# Mutations in a nanobody designed against Lachnospiraceae coenzyme PQQ synthesis protein D

The target, coenzyme PQQ synthesis protein D: MRIKNGFFMREVAGKYVVVPVGAQTNEFKGMIQMNQTGAFLWKALERNLTEDALTKMMLDQYEMTEEQAKNDVHTFVTRLLEAGILEA

The starting nanobody, numbered sequentially: EVKLVESGGGLVQPGGSLRLSCAASGFTFSLYRLAWYRQTPGKQRDLVADISSGGITNYGDSVKGRFTISRDNTKNTVYLQMNSLKPEDTAVYYCTANNSVNGRVELTIFSWGQGTQVTVSS

Modelled complex:
């Protein structure tokens, strides 16, 4: 799974905002807002990774249970897939 | 993929009424927060009204008491009933959908429709 090409992230006032650029301006009518933890997962998904690999990255970076990390990652990935932002 | 199509805009005299509709597809509609925003040329999009998945409504101050947002989960449709329309209500009205995650990982994905023009003039 990886983020499709054509998205641009900016940090604004402690939040992360992503907008479509180039070809994605015609494909995605919307915008994305995330906190720092969401942006961590987003940046990781700029490379092709599995949910298991993302979960390990969360556990290495943050103090949390494996169940919390799995649920957070699954929800994040599922939402991006539904919105057409993530390619499998 | 989230798809939103607005309709029901048009030209109306001051004091008139319009009902906007937004047909939605590509997601589990009942789980999403729906909203209407409006934009006049040269200005930012302003929140008009929103409705939660549980039916809780919120309105912008300038439309409170005149506009009513509603949803029909069986038809995957959100509505905006606009009464007592004023010239300052003239704008392009946009339907939005989002399903925010609030917690350790915060994520909000806003999706927009194409908009429908509402013009209020004599």
């Amino acid at each position: 799974m990886r983020i499709k090409n054509g998205f641009f992230m900016r940090e604004v006032a402690g939040k992360y905002v992503v907008v479509p650029v180039g070809a994605q301006t015609n494909e995605f009518k919307g915008m994305i807002q995330m906190n720092q933890t969401g942006a961590f997962l987003w940046k990781a998904l700029e490379r092709n990774l599995t949910e298991d690999a993302l979960t390990k990255m969360m556990l290495d970076q943050y103090e949390m249970t494996e169940e919390q990390a799995k649920n957070d990652v699954h929800t994040f990935v599922t939402r991006l897939l539904e919105a057409g932002i993530l390619e499998a | 993929e989230v798809k939103l199509v607005e309709s029901g805009g048009g030209l109306v005299q001051p004091g008139g009424s319009l009902r906007l509709s937004c047909a939605a597809s590509g997601f589990t509609f009942s789980l999403y927060r729906l909203a209407w925003y409006r934009q006049t040329p040269g200005k930012q999009r302003d929140l008009v009204a929103d409705i939660s998945s549980g039916g809780i409504t919120n309105y912008g101050d300038s439309v409170k008491g005149r506009f009513t947002i509603s949803r029909d989960n069986t038809k995957n449709t959100v509505y905006l009933q606009m009464n007592s329309l004023k010239p300052e209500d003239t704008a392009v009205y946009y339907c939005t959908a989002n399903n925010s995650v609030n917690g350790r990982v915060e994520l909000t994905i806003f999706s927009w429709g194409q908009g429908t023009q509402v013009t209020v003039s004599s």

All structures and effects on binding described here came from computational prediction rather than laboratory measurement.

## V101L and T108Y

Carrying V101L and T108Y in CDR3, the predicted complex appeared less stable than that of the starting design. Binder V101 had rested against target T75 and R79, while T108 had formed a backbone hydrogen bond with target Q33. Both side chains grew, but no reliable pose emerged to show which was responsible, and the pair was dropped.

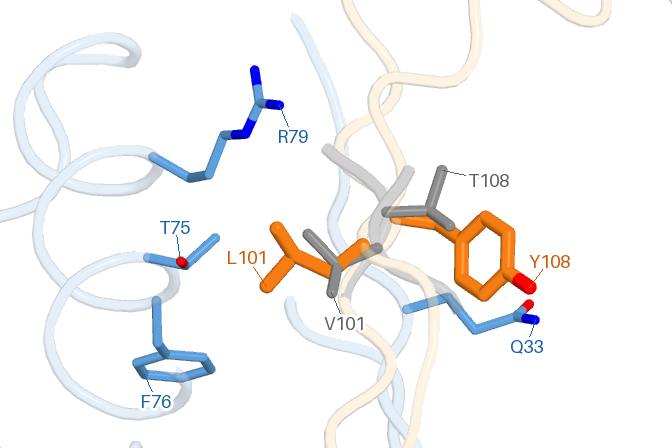
V101L and T108Y near target Q33, T75, F76 and R79, with old side chains gray, new ones orange and target residues blue. The close-ups each come from a single predicted structure, whose polar contacts are dashed; the text counts only contacts that most of the models share.

## Y32F and V105L

Y32F and V105L made predicted binding far weaker than that of the starting design. In CDR1, Y32 had hydrogen-bonded to target E82, and phenylalanine lacks its hydroxyl. In CDR3, V105 had nestled among target T37, L41, D72 and F76. Leucine may have crowded this helical site, although the mutant could not be placed with confidence.

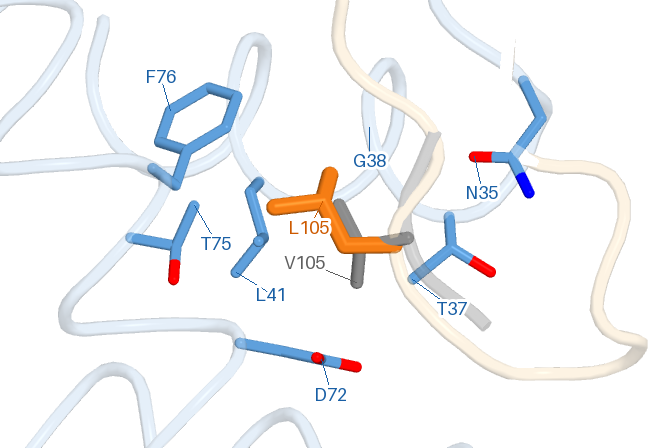
V105L among target T37, L41, D72 and F76.

## N98S and V101A

The CDR3 mutations N98S and V101A left predicted affinity about where it was and were not kept. Neither residue at position 98 engaged the target steadily. Alanine at 101 only grazed target T75 and R79, suggesting that the fuller contact made by valine contributed little.

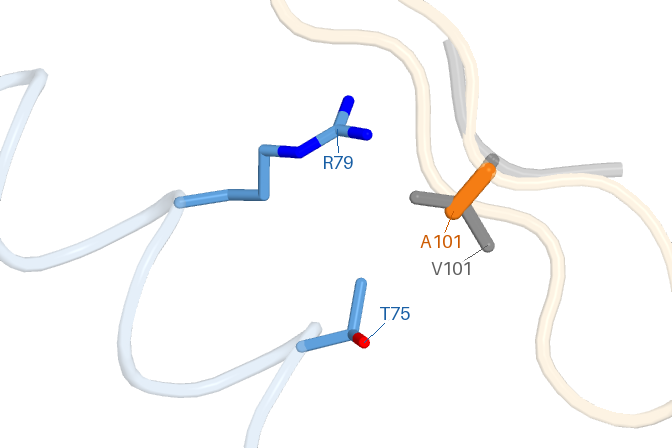
V101A beside target T75 and R79.

## N99Q and F110P

With N99Q and F110P in CDR3, the modelled complex looked far less stable than the starting one. Binder N99 had contacted target R79, and F110 had paired its backbone with that of target M31. Proline lacks an amide hydrogen and restricts the chain, so it plausibly disrupted the pairing, but there was no dependable structure to confirm this.

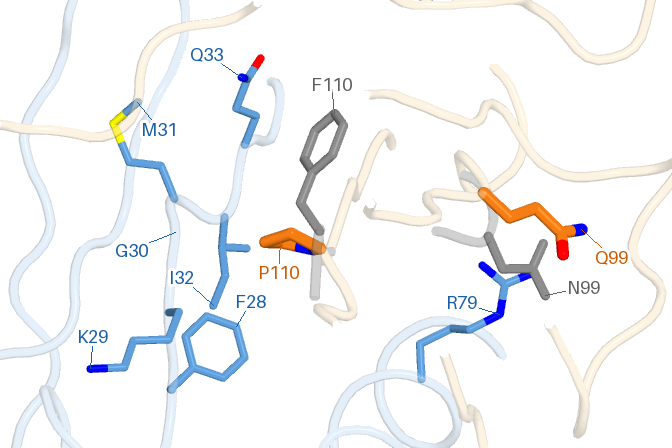
F110P and N99Q with target M31, Q33 and R79.

## Y32F and F110L

Y32F and F110L made computed binding weaker, and the starting design stood. Binder F32 no longer held target E82. L110 preserved the backbone bond and packing with target M31 but lost target Q33, while neighbouring I109 lost target I85. Either mutation could have carried the cost.

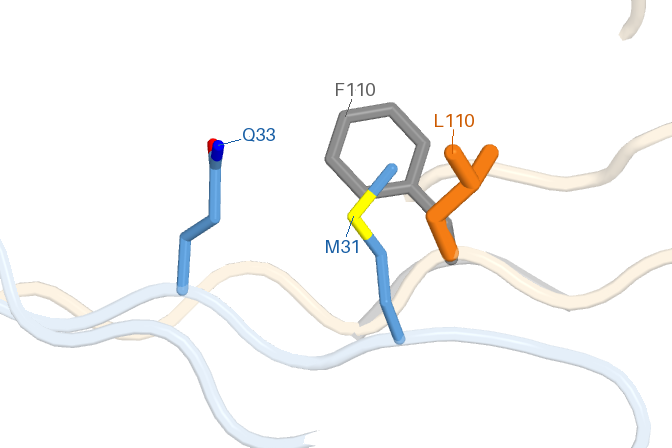
F110L beside target M31 and Q33.

## N99D and L107D

N99D and L107D greatly weakened predicted affinity relative to the starting design. In CDR3, L107 had lain against target M34, F76 and R79, the last of which also touched binder N99. Placing a carboxylate in leucine's largely hydrophobic site was probably costly, though the pose was too uncertain to separate the two mutations.

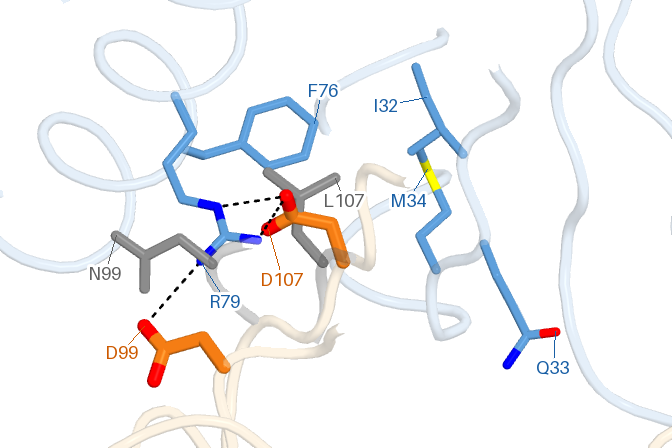
L107D and N99D with target M34, F76 and R79.

## G103D and F110R

Bearing G103D and F110R in CDR3, the complex was predicted to be less stable than the starting one. Position 103 merely brushed target N35 before and after. Binder R110 retained its contacts with target M31 but not Q33, and V101 slipped from target R79. New contacts from binder N102 to target D72 and from L107 to target L80 apparently did not compensate.

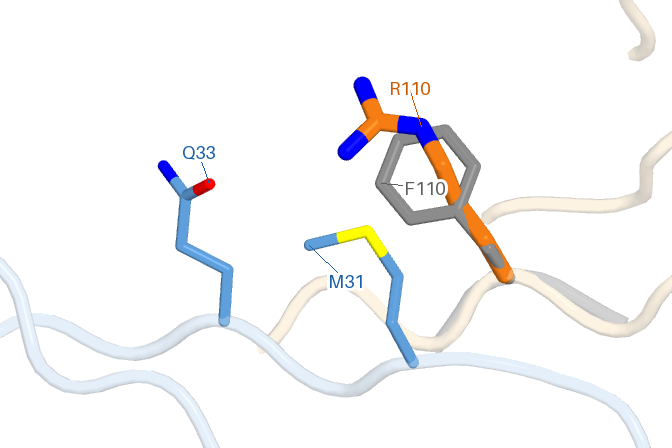
F110R beside target M31 and Q33.

## N99Y and F110Q

N99Y and F110Q made predicted binding stronger, and both were carried forward. Binder Y99 lay against target R79 and hydrogen-bonded to it through the side chain, where asparagine had used its backbone. Q110 kept only the backbone bond to target M31. Elsewhere, binder T28 in CDR1 gained a hydrogen bond to target E82, while binder V101 and L107 lost some packing. The new polar contacts may have outweighed those losses, but neither mutation was tested alone.

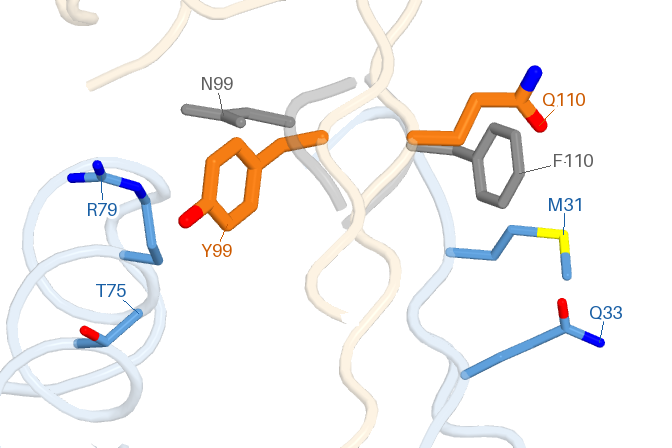
F110Q and N99Y with target M31, Q33, T75 and R79.

## T28V and Y99D

T28V and Y99D left expected affinity about level with the best design so far, which was retained. Valine, lacking threonine's hydroxyl, lost the bond to target E82. Binder D99 formed a salt bridge with target R79 but also approached the like charge of target E82, so gains and penalties may have cancelled.

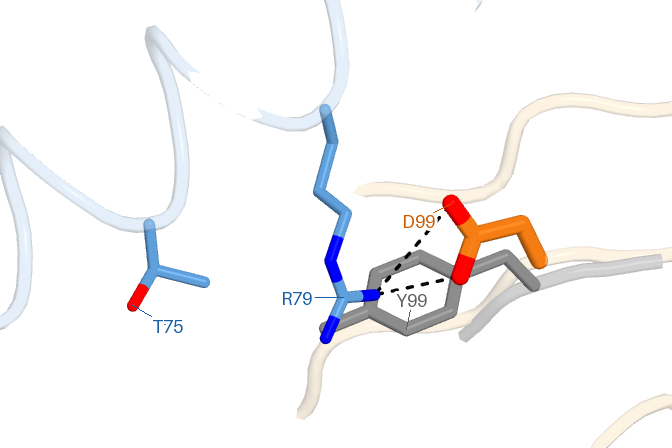
Y99D beside target T75 and R79.

## V101L and I109F

Carrying V101L and I109F in CDR3, the modelled complex appeared more stable, and this became the best design so far. Leucine packed against target T75, which valine had by then scarcely reached. Binder F109 retained target I32 and A83 but gave up target F28 and R79.

The binder's framework also engaged: E1 formed a salt bridge with target K4 and touched target G84, while V2 made a backbone bond to target E82. This wider footprint may explain the gain. Since V101L was accommodated here, suspicion for the first step shifted toward T108Y.

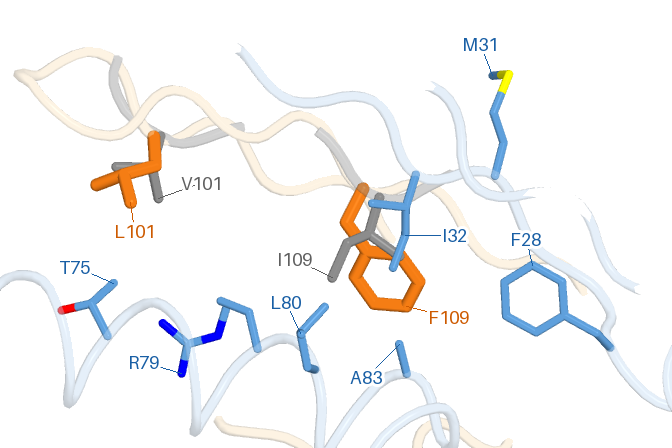
I109F and V101L with target F28, I32, T75, R79 and A83.

## Y99I and T108Y

Y99I and T108Y made predicted binding weaker and were discarded. Binder I99 still leaned on target R79, and Y108 added packing against target Q33 while keeping its backbone bond. These local contacts did not explain the decline, which may instead have reflected the loss of the new contacts made by binder E1 and V2.

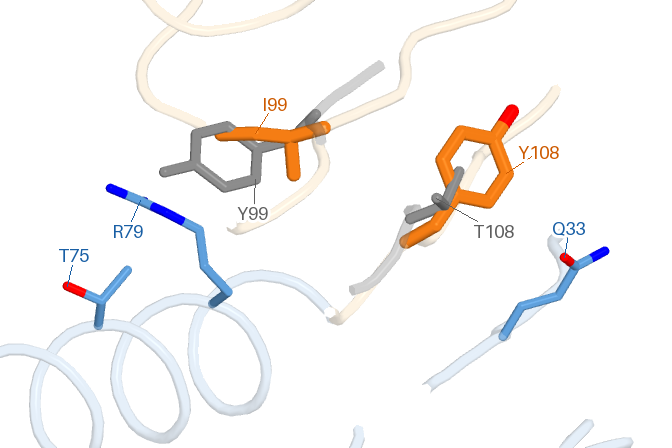
T108Y and Y99I with target Q33, T75 and R79.

## T28I and L34M

The CDR1 mutations T28I and L34M left computed affinity essentially unchanged and were not adopted. Binder I28 lost the side-chain hydrogen bond to target E82 but kept the backbone one, and position 34 had no lasting target contact in either form. The threonine hydroxyl seemed dispensable, although a new salt bridge between binder R104 and target D72 may have masked its loss.

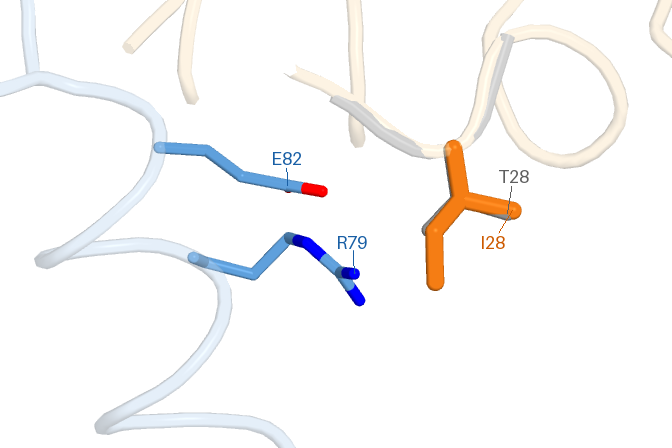
T28I beside target R79 and E82.

## T28I and T108Y

With T28I and T108Y, the predicted complex appeared less stable than with the best design so far. Binder Y108 reached target M31, but I28 only skimmed target R79 and E82, and binder E1 released target K4 and G84. Because T28I had been tolerated in the preceding step, tyrosine was the likelier cause, perhaps by shifting how the nanobody sat.

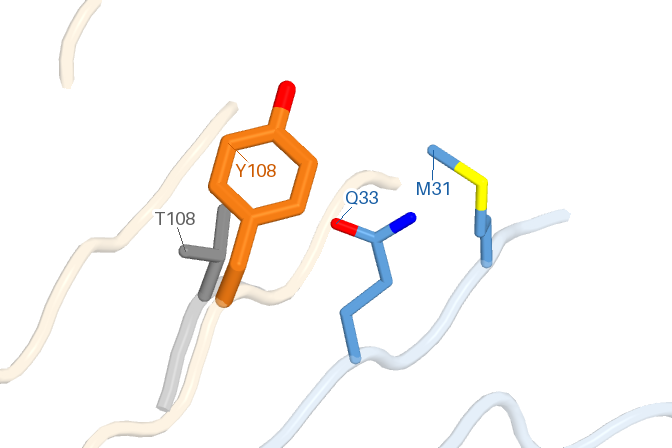
T108Y beside target M31 and Q33.

## T28I and Y32F

T28I and Y32F made modelled binding weaker and were set aside. Binder Y32 had hydrogen-bonded to target R79 and E82, whereas F32 lay against target A83. In the altered pose, I28 still contacted target E82, but binder E1 and V2 traded their partners for target E27 and F28. The tyrosine hydroxyl therefore seemed to help orient the nanobody.

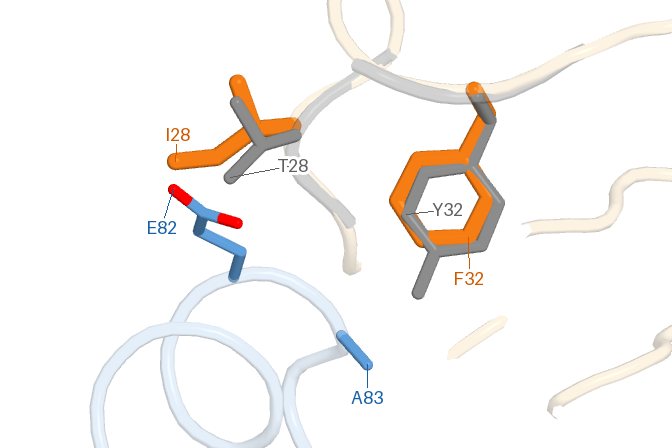
Y32F and T28I near target E82 and A83, with the old binder laid onto the new pose.

## Y99R and T108V

Y99R and T108V sharply weakened predicted affinity relative to the best design so far. Arginine introduced a positive charge where Y99 had met target R79, inviting repulsion. Valine kept the branched shape of T108, beside target Q33, but removed its hydroxyl. Without a trustworthy pose, either explanation remained tentative.

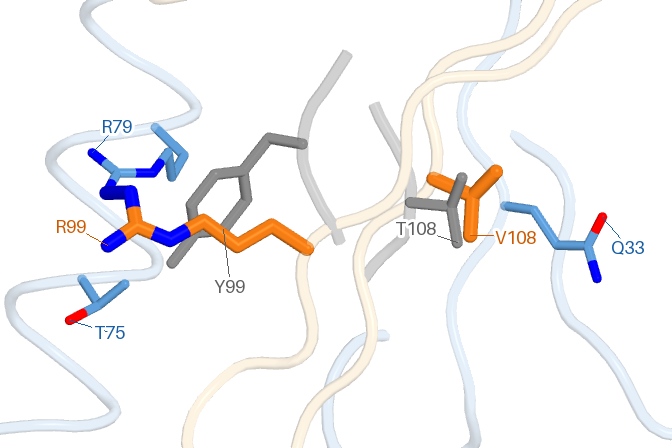
T108V and Y99R with target Q33, T75 and R79.

## R104H and Q110T

Carrying R104H and Q110T in CDR3, the computed complex appeared less stable, and the pair was rejected. Binder H104 kept its backbone bonds to target N35 and T37, but lost arginine's packing on target T37 and its hydrogen bond to the target E63 backbone, perhaps for lack of reach. T110 preserved the bond to target M31. Binder E1 and F27 also lost contacts, so the cost could not be assigned to one site.

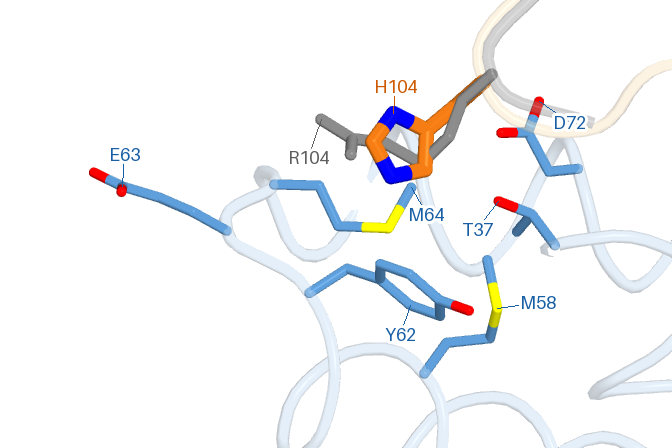
R104H among target T37, Y62, E63 and M64.

## The final design and what the target favored

The best design overall combined N99Y, V101L, I109F and F110Q: EVKLVESGGGLVQPGGSLRLSCAASGFTFSLYRLAWYRQTPGKQRDLVADISSGGITNYGDSVKGRFTISRDNTKNTVYLQMNSLKPEDTAVYYCTANYSLNGRVELTFQSWGQGTQVTVSS

It was predicted to bind far better than the starting nanobody, with moderate confidence in the modelled interface.

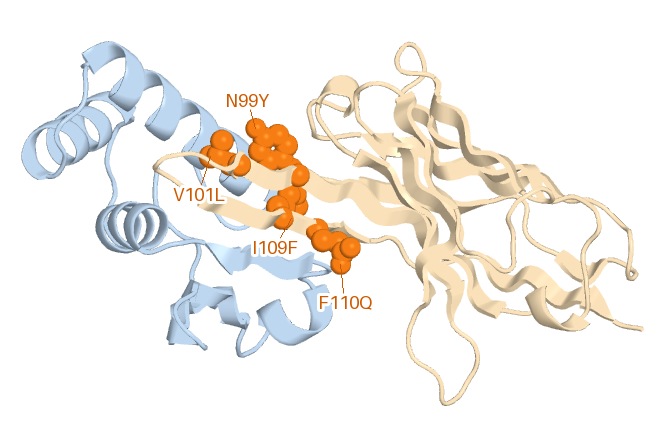
The final complex, with the target pale blue, the binder pale orange and the side chains that differ from the start as orange spheres.

The predictions favored a binder whose backbone at 106, 108, 110 and 112 paired with target N35, Q33, M31 and K29, respectively. Alongside this pairing they favored hydrophobic side chains, with compact valine at 105, leucine at 107, and phenylalanine at 109 together with leucine at 101. A long arginine suited 104, a small threonine suited 108, and polar glutamine served at 110 without any ring packing.

A second anchor lay at target R79 and E82, where the models preferred a hydroxyl-bearing tyrosine at binder 32 and accepted tyrosine or aspartate at 99, with the binder's N-terminus reaching target K4 and E82. Although the evidence came from paired mutations, the predictions argued against phenylalanine at 32, positive charge at 99, a larger residue at 105, negative charge at 107, tyrosine at 108 and proline at 110.